User: Here is the target, a YdhG-like domain-containing protein from Bacteroidota: MGKKGAMPIFETVDDYIANQSEEAQGVLQELRAIIKEAVPDALELPNYKVPSFTLIRETKPEQQIMIAAYAKFISFYPFPAVVEQFEDELKDYKHGKGSVSFPFNKPLPKELIIKMIQFRKDEISNLN

And the starting nanobody: QVQLQESGGGLVQAGGSLRLSCAVSGSIFSNYVLGWYRQAPGKQREFVASITVGGLTFYRDSVKGRFTISRDNAKNTVYLQMNSLKPEDTAVYYCNALEMERSPFEPVERYWGQGTQVTVSS

Backbone model:
Amino acid sequence: MGKKGAMPIFETVDDYIANQSEEAQGVLQELRAIIKEAVPDALELPNYKVPSFTLIRETKPEQQIMIAAYAKFISFYPFPAVVEQFEDELKDYKHGKGSVSFPFNKPLPKELIIKMIQFRKDEISNLN
Amino acid sequence: QVQLQESGGGLVQAGGSLRLSCAVSGSIFSNYVLGWYRQAPGKQREFVASITVGGLTFYRDSVKGRFTISRDNAKNTVYLQMNSLKPEDTAVYYCNALEMERSPFEPVERYWGQGTQVTVSS
Repeated sequence: MGKKGAMPIFETVDDYIANQSEEAQGVLQELRAIIKEAVPDALELPNYKVPSFTLIRETKPEQQIMIAAYAKFISFYPFPAVVEQFEDELKDYKHGKGSVSFPFNKPLPKELIIKMIQFRKDEISNLN
Repeated sequence: QVQLQESGGGLVQAGGSLRLSCAVSGSIFSNYVLGWYRQAPGKQREFVASITVGGLTFYRDSVKGRFTISRDNAKNTVYLQMNSLKPEDTAVYYCNALEMERSPFEPVERYWGQGTQVTVSS
């Protein structure tokens, strides 16, 4: 049985990062390190043609957080409830319903990102 | 559907304590992230504290160490213990329920109480 839908453009998160601009690579590696600090055993996998991070083993790929590089910023996709919970702290960042933009020319807000990941991990644990 | 009713507000001297309660009815209490927000006159509503279904807590920096949020699933109640109160804590405090989310692309539902006044005098 073959796969349904489009295959990932990259094989590993390392490959994804290596194909980005030098500026994006630095910020992606920093964000990756923050995610691993918050969840040391997070699993890195392709999803929707972008890196995803499985926060709890054997949970569905579509529940996991994602990151993506663009020309001048990284999008972080922690899901809508996370963005709602941390709306006050996100006022200085462009954000959508389930995404936050981190521009390359501004330091990553490490403590906030860790809180967002912890919140999402707890949410995934209780979605059943 | 979900209804939230706050209690325990009042007037207290600076340095004093109050305990706010919020009774949650009309839906399954254990499926919500519960929280407290506050709004002083002429200011935007601001986050104070929240507690997840799994018991993980988050606090606004200015209340960390002074305020404690807790939940009692058996009583369908969330609490905010407020210690070492300061005049700048004066506000209407709102209980809030936030629905857990499964999809990155769908909006989440929030439910609010009517609010309870907390006034801290110097």

Where do they meet?

Model: On a mostly helical, acid-rich surface. The nanobody's CDR2 lies against target Phe119 and Asp122, its framework meets Asp88, and CDR3 reaches from Phe79 and Glu84 to Glu123 and Leu127. Numbering is sequential along each chain rather than by an antibody scheme. All structures and binding changes here are computed, not measured.

User: Would F58L with L98I be worth keeping?

Model: No, predicted binding falls sharply. Originally, CDR2's Phe58 rests against target Phe86, Lys115 and Phe119, and CDR3's Leu98 against Ala81, Glu84 and Gln85. Both positions stay hydrophobic, yet the mutant has no reliable pose, suggesting that shape matters.

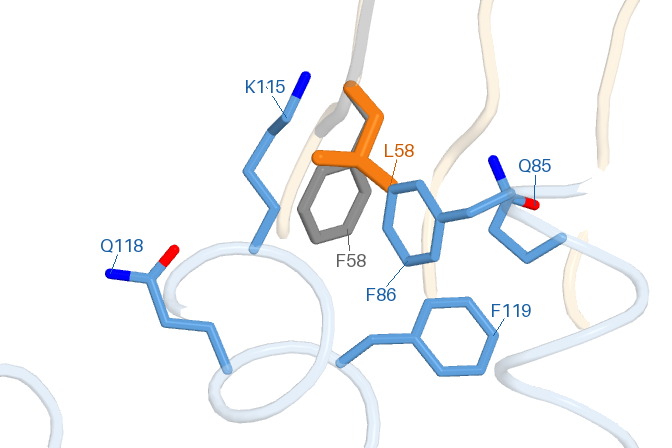
F58L overlaid on the earlier pose near target Phe86 and Phe119, with the old side chain gray, the new orange and target residues blue. The close-ups each come from a single predicted structure, whose polar contacts are dashed; the discussion ignores those that don't recur across predictions.

User: True or false: G54T with R110Y would outperform the running best.

Model: False, it is predicted to do far worse. Gly54's backbone hydrogen-bonds to target Asp122, and Arg110 forms a salt bridge with target Glu84. Tyrosine cannot supply that charge, though the new contacts are uncertain and either substitution could be responsible.

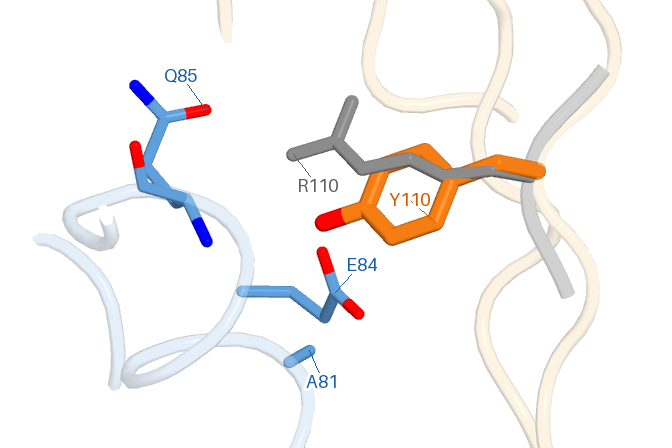
R110Y overlaid on the earlier pose near target Glu84.

User: Is G54P with E101D bad news for binding?

Model: Yes, very bad in the model, which cannot place it confidently. Gly54 and Glu101 make backbone hydrogen bonds to target Asp122 and Glu123 respectively. Proline restricts the backbone and aspartate shortens the side chain, so either might unsettle its loop.

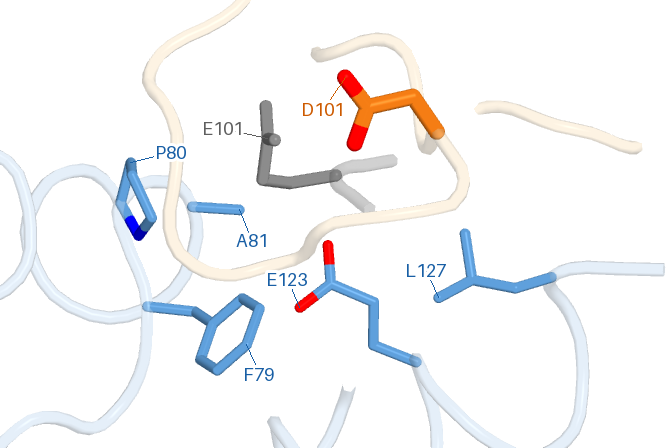
E101D overlaid on the earlier pose near target Pro80 and Glu123.

User: Claim: E99R and the running best bind about equally.

Model: False; predicted binding is far better, and E99R becomes the running best. In CDR3, Glu99 only grazes target Ala81, while Arg99 grazes Ala81 and Glu123. Binder Glu101 gains packing and a hydrogen bond with Ala81, but sits near the like-charged Glu123. Binder Val108 loses its packing on Ala81, and Arg110 its hydrogen bond to Glu84's backbone. These contacts hardly explain the gain; the charge reversal may suit the acidic surface.

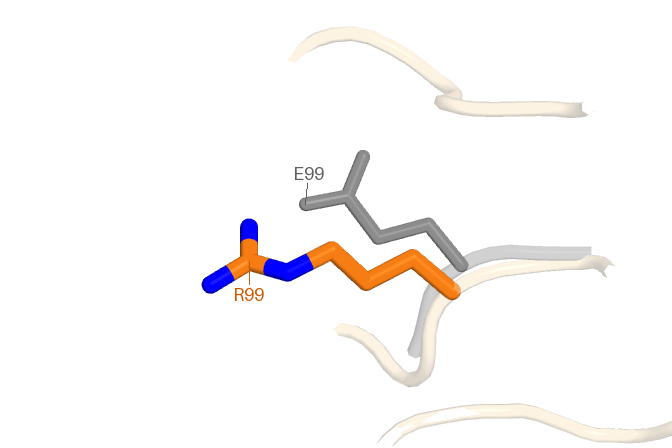
E99R, with no target residue close enough to draw.

User: Is the S50N, P104F mutant a poorer binder than the running best?

Model: Yes, much poorer by prediction. CDR2's Ser50 hydrogen-bonds to target Gln85, and CDR3's Pro104 leans on target Phe79. Both replacements are larger, but without a dependable pose the cause is unclear.

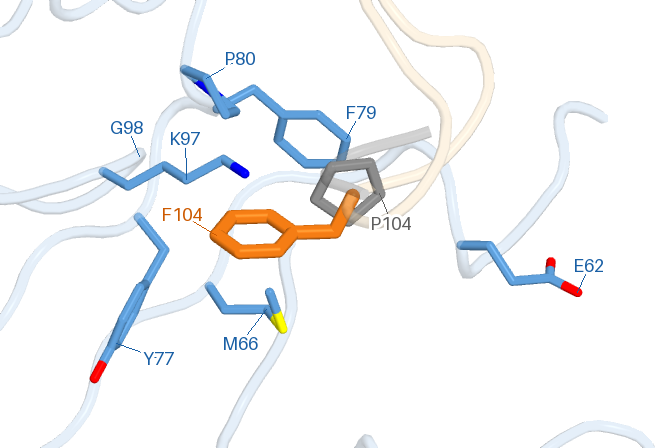
P104F near target Tyr77, Phe79 and Pro80.

User: Would F58L alone be worth adopting?

Model: No, computed binding declines steeply. Leu58 still meets target Phe86 and Phe119 and adds Gln85, but loses Lys115, while binder Leu98 loses target Glu84. The flat ring probably fits this partly aromatic patch better.

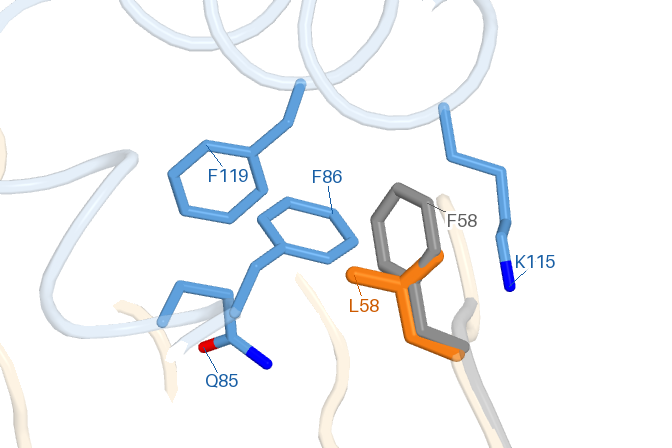
F58L among target Gln85, Phe86, Lys115 and Phe119.

User: True or false: T52K with G55Y would beat the running best.

Model: False, it is expected to fall far short, with no clear placement. Thr52 touches target Phe119 and hydrogen-bonds to Asp122, which binder Gly55 just brushes. Two bulky replacements may crowd this CDR2 turn, despite lysine's complementary charge.

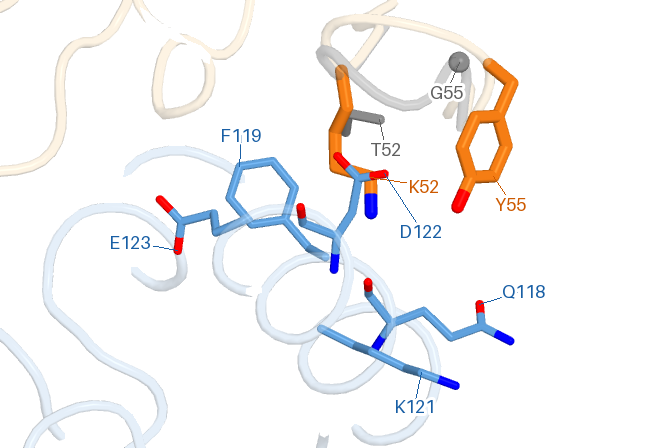
T52K and G55Y overlaid on the earlier pose near target Phe119 and Asp122.

User: Is S103I bad news?

Model: Yes, predicted binding is worse. CDR3's Ser103 skims target Phe79, and isoleucine only skims Glu62 and Phe79. It may add hydrophobic surface without burying it.

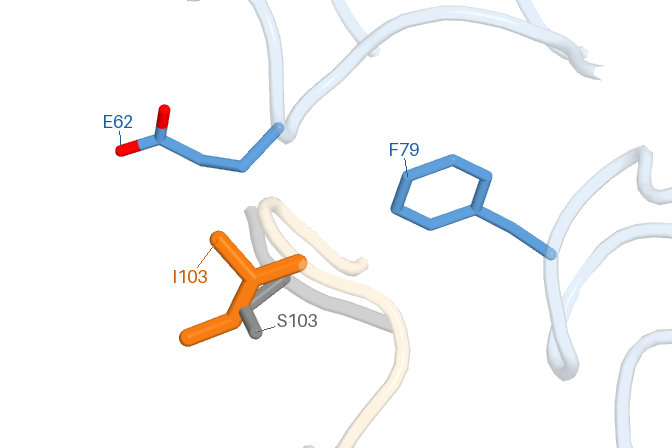
S103I near target Glu62 and Phe79.

User: Claim: V33L with F58L roughly matches the running best.

Model: False; modelled binding is far worse and the pose uncertain. CDR1's Val33 and CDR2's Phe58 both press on target Phe119. F58L is already damaging alone, so this says little about V33L.

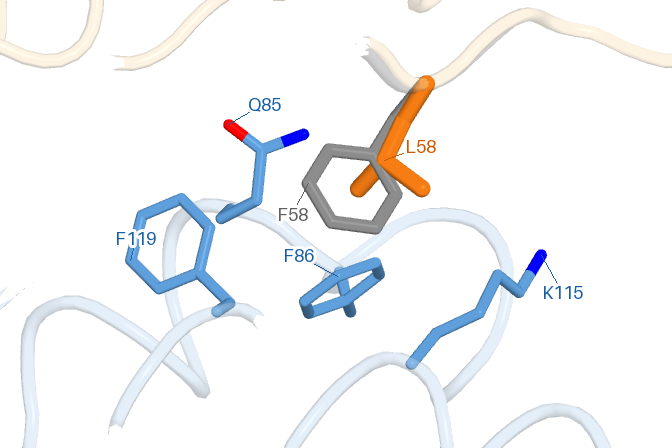
F58L overlaid on the earlier pose near target Phe86 and Phe119.

User: Does V33L with L98I make a poorer binder?

Model: Yes, a far poorer one in the prediction, with no trustworthy pose. Enlarging Val33 could crowd target Phe119, while moving Leu98's branch point could disturb its fit against target Ala81, Glu84 and Gln85. Neither effect is isolated.

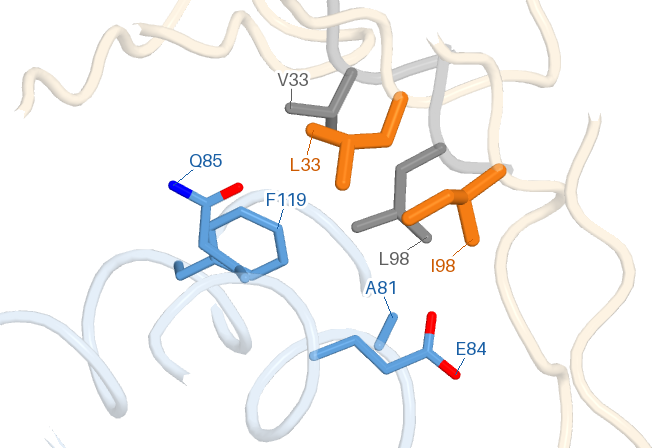
L98I and V33L with target Ala81, Glu84, Gln85 and Phe119.

User: Would S50N be worth keeping by itself?

Model: No, predicted binding drops sharply and no convincing pose remains. Asparagine can also form hydrogen bonds, so Ser50's bond to target Gln85 probably depends on serine's small size and geometry.

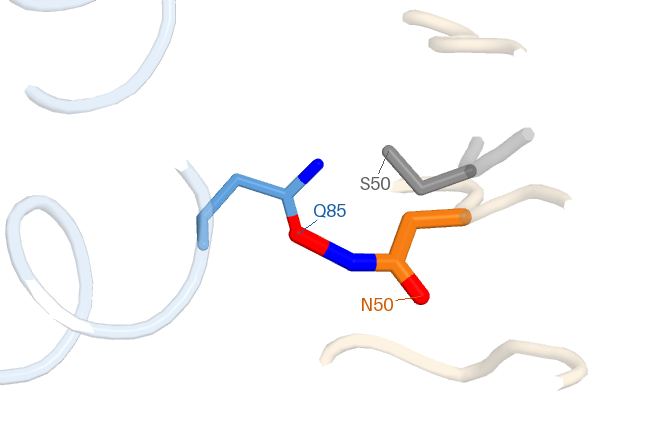
S50N beside target Gln85.

User: True or false: P104Y would outperform the running best.

Model: False, the two roughly tie in the model, so proline stays. Tyrosine keeps the contact with target Phe79 and adds Pro80 and Gly98, but the broader contact brings no evident benefit.

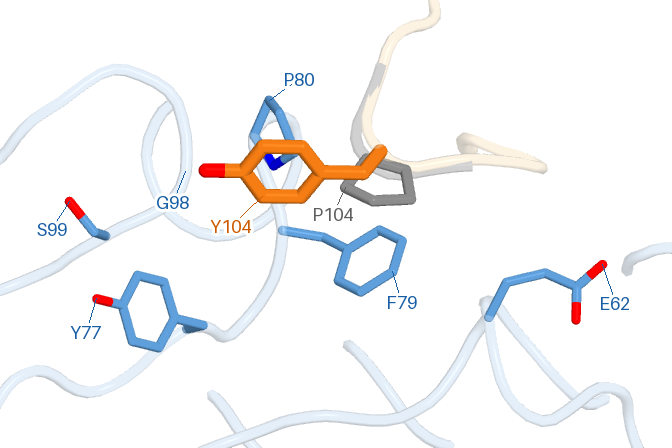
P104Y near target Phe79, Pro80 and Gly98.

User: Is F58V with E101S bad news?

Model: No, it is good news for predicted binding, and both join the running best. Val58 retains target Phe86 and Phe119 but loses Lys115, and binder Gly54 loses its bond to Asp122. Ser101 keeps the hydrogen bonds to target Ala81, Arg120 and Glu123, shifts its packing from Pro80 and Ala81 to Phe79, and removes a negative charge beside Glu123. That relief may outweigh a cost at position 58, though the substitutions are not separated.

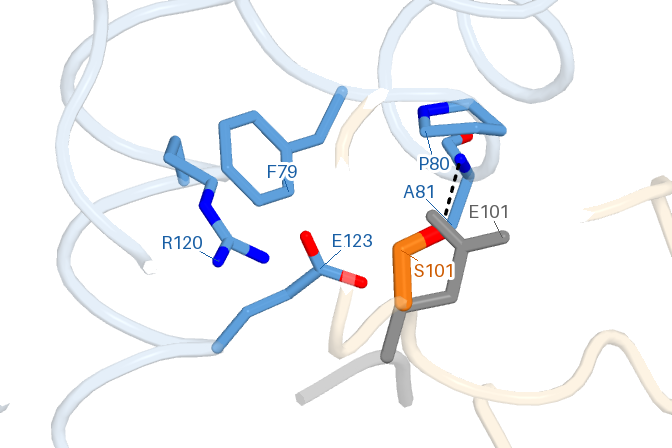
E101S among target Phe79, Ala81, Arg120 and Glu123.

User: Claim: L98F with S101Y leaves binding about the same.

Model: False; it is computed to bind far worse and cannot be placed reliably. Leu98 and Ser101 both sit against target Ala81, where aromatic rings may not fit.

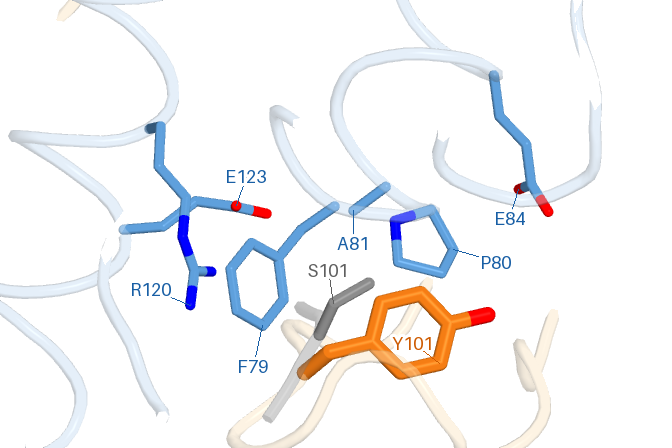
S101Y near target Phe79, Ala81 and Glu123.

User: Is the S50T, S101F mutant a poorer binder?

Model: Yes, the prediction is far poorer, with the pose unresolved. Threonine adds a methyl beside the hydroxyl that bonds to target Gln85, and phenylalanine removes the hydroxyl that bonds to target Ala81. Either could hurt.

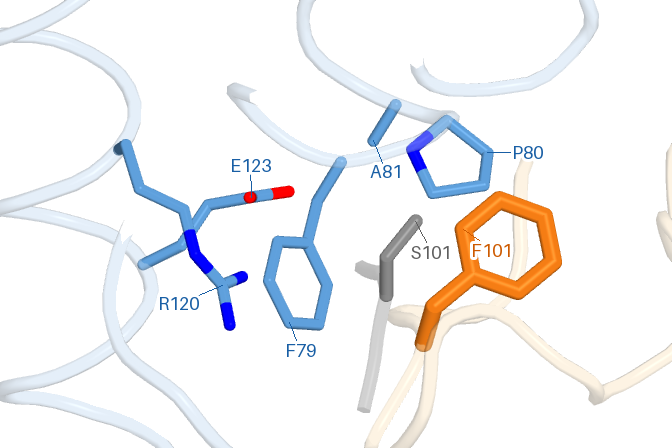
S101F near target Phe79, Ala81 and Arg120.

User: Would S50D be worth adopting?

Model: No, expected binding declines heavily, again without a credible pose. Aspartate replaces the hydroxyl facing target Gln85 with a larger, charged group. Since neutral asparagine also fares badly, charge is probably not the whole explanation.

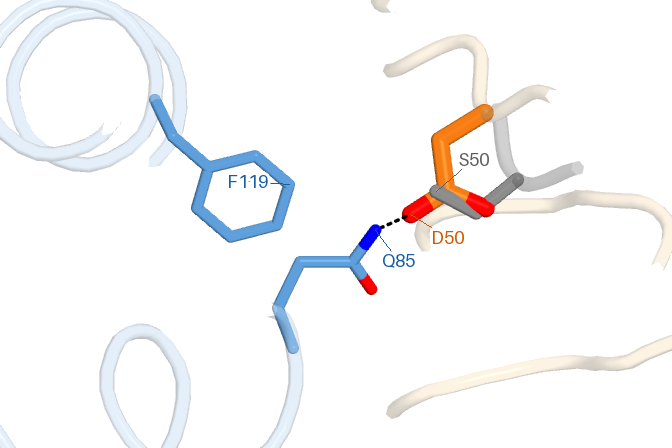
S50D near target Gln85 and Phe119.

User: True or false: V58F with P104Y would outperform the running best.

Model: True, predicted binding improves, and both are kept. Phe58 regains target Lys115, while binder Gly54 and Leu56 recover their contacts with Asp122 and Gln118. Where Pro104 meets target Met66 and Phe79, Tyr104 meets Tyr77, Phe79 and Gly98. P104Y's earlier tie hints that the restored Phe58 matters more, but tyrosine may behave differently alongside Ser101.

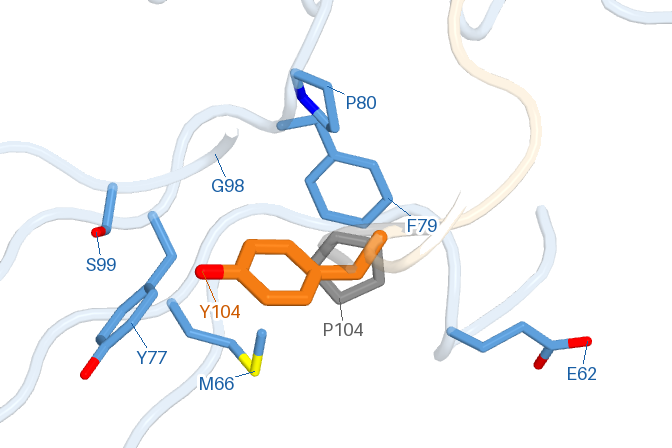
P104Y near target Tyr77, Phe79 and Gly98.

User: Which design is best overall?

Model: The one carrying E99R, E101S and P104Y, with a confidently modelled interface and far better predicted binding than the start: QVQLQESGGGLVQAGGSLRLSCAVSGSIFSNYVLGWYRQAPGKQREFVASITVGGLTFYRDSVKGRFTISRDNAKNTVYLQMNSLKPEDTAVYYCNALRMSRSYFEPVERYWGQGTQVTVSS

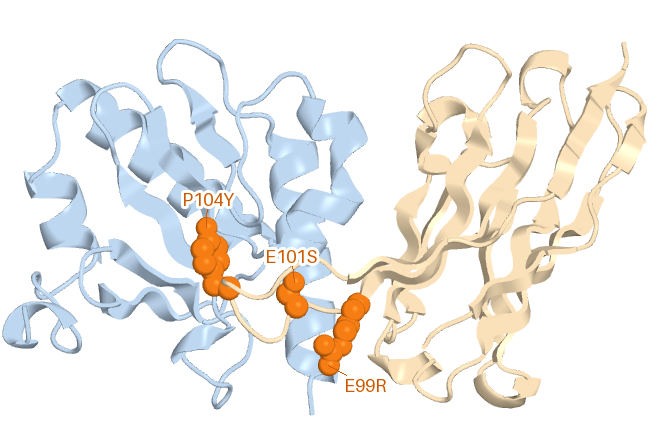
The final complex, with the target pale blue, the binder pale orange and side chains that differ from the start as orange spheres.

User: What does this target want from a binder?

Model: The predictions favor aromatic Phe58 against target Phe86, Lys115 and Phe119, and small Ser50 bonding to target Gln85. They also favor a less acidic CDR3: arginine at 99 most clearly, and probably serine at 101. Position 104 accepts proline or tyrosine against target Phe79.

On the weaker evidence of paired substitutions, they favor keeping compact Val33, Thr52, Gly54 and Gly55 around target Phe119 and Asp122, and hydrophobic Leu98 and positive Arg110 by target Glu84, while avoiding aromatic rings at 101. Single substitutions argue directly against asparagine or aspartate at 50, leucine at 58 and, less strongly, isoleucine at 103.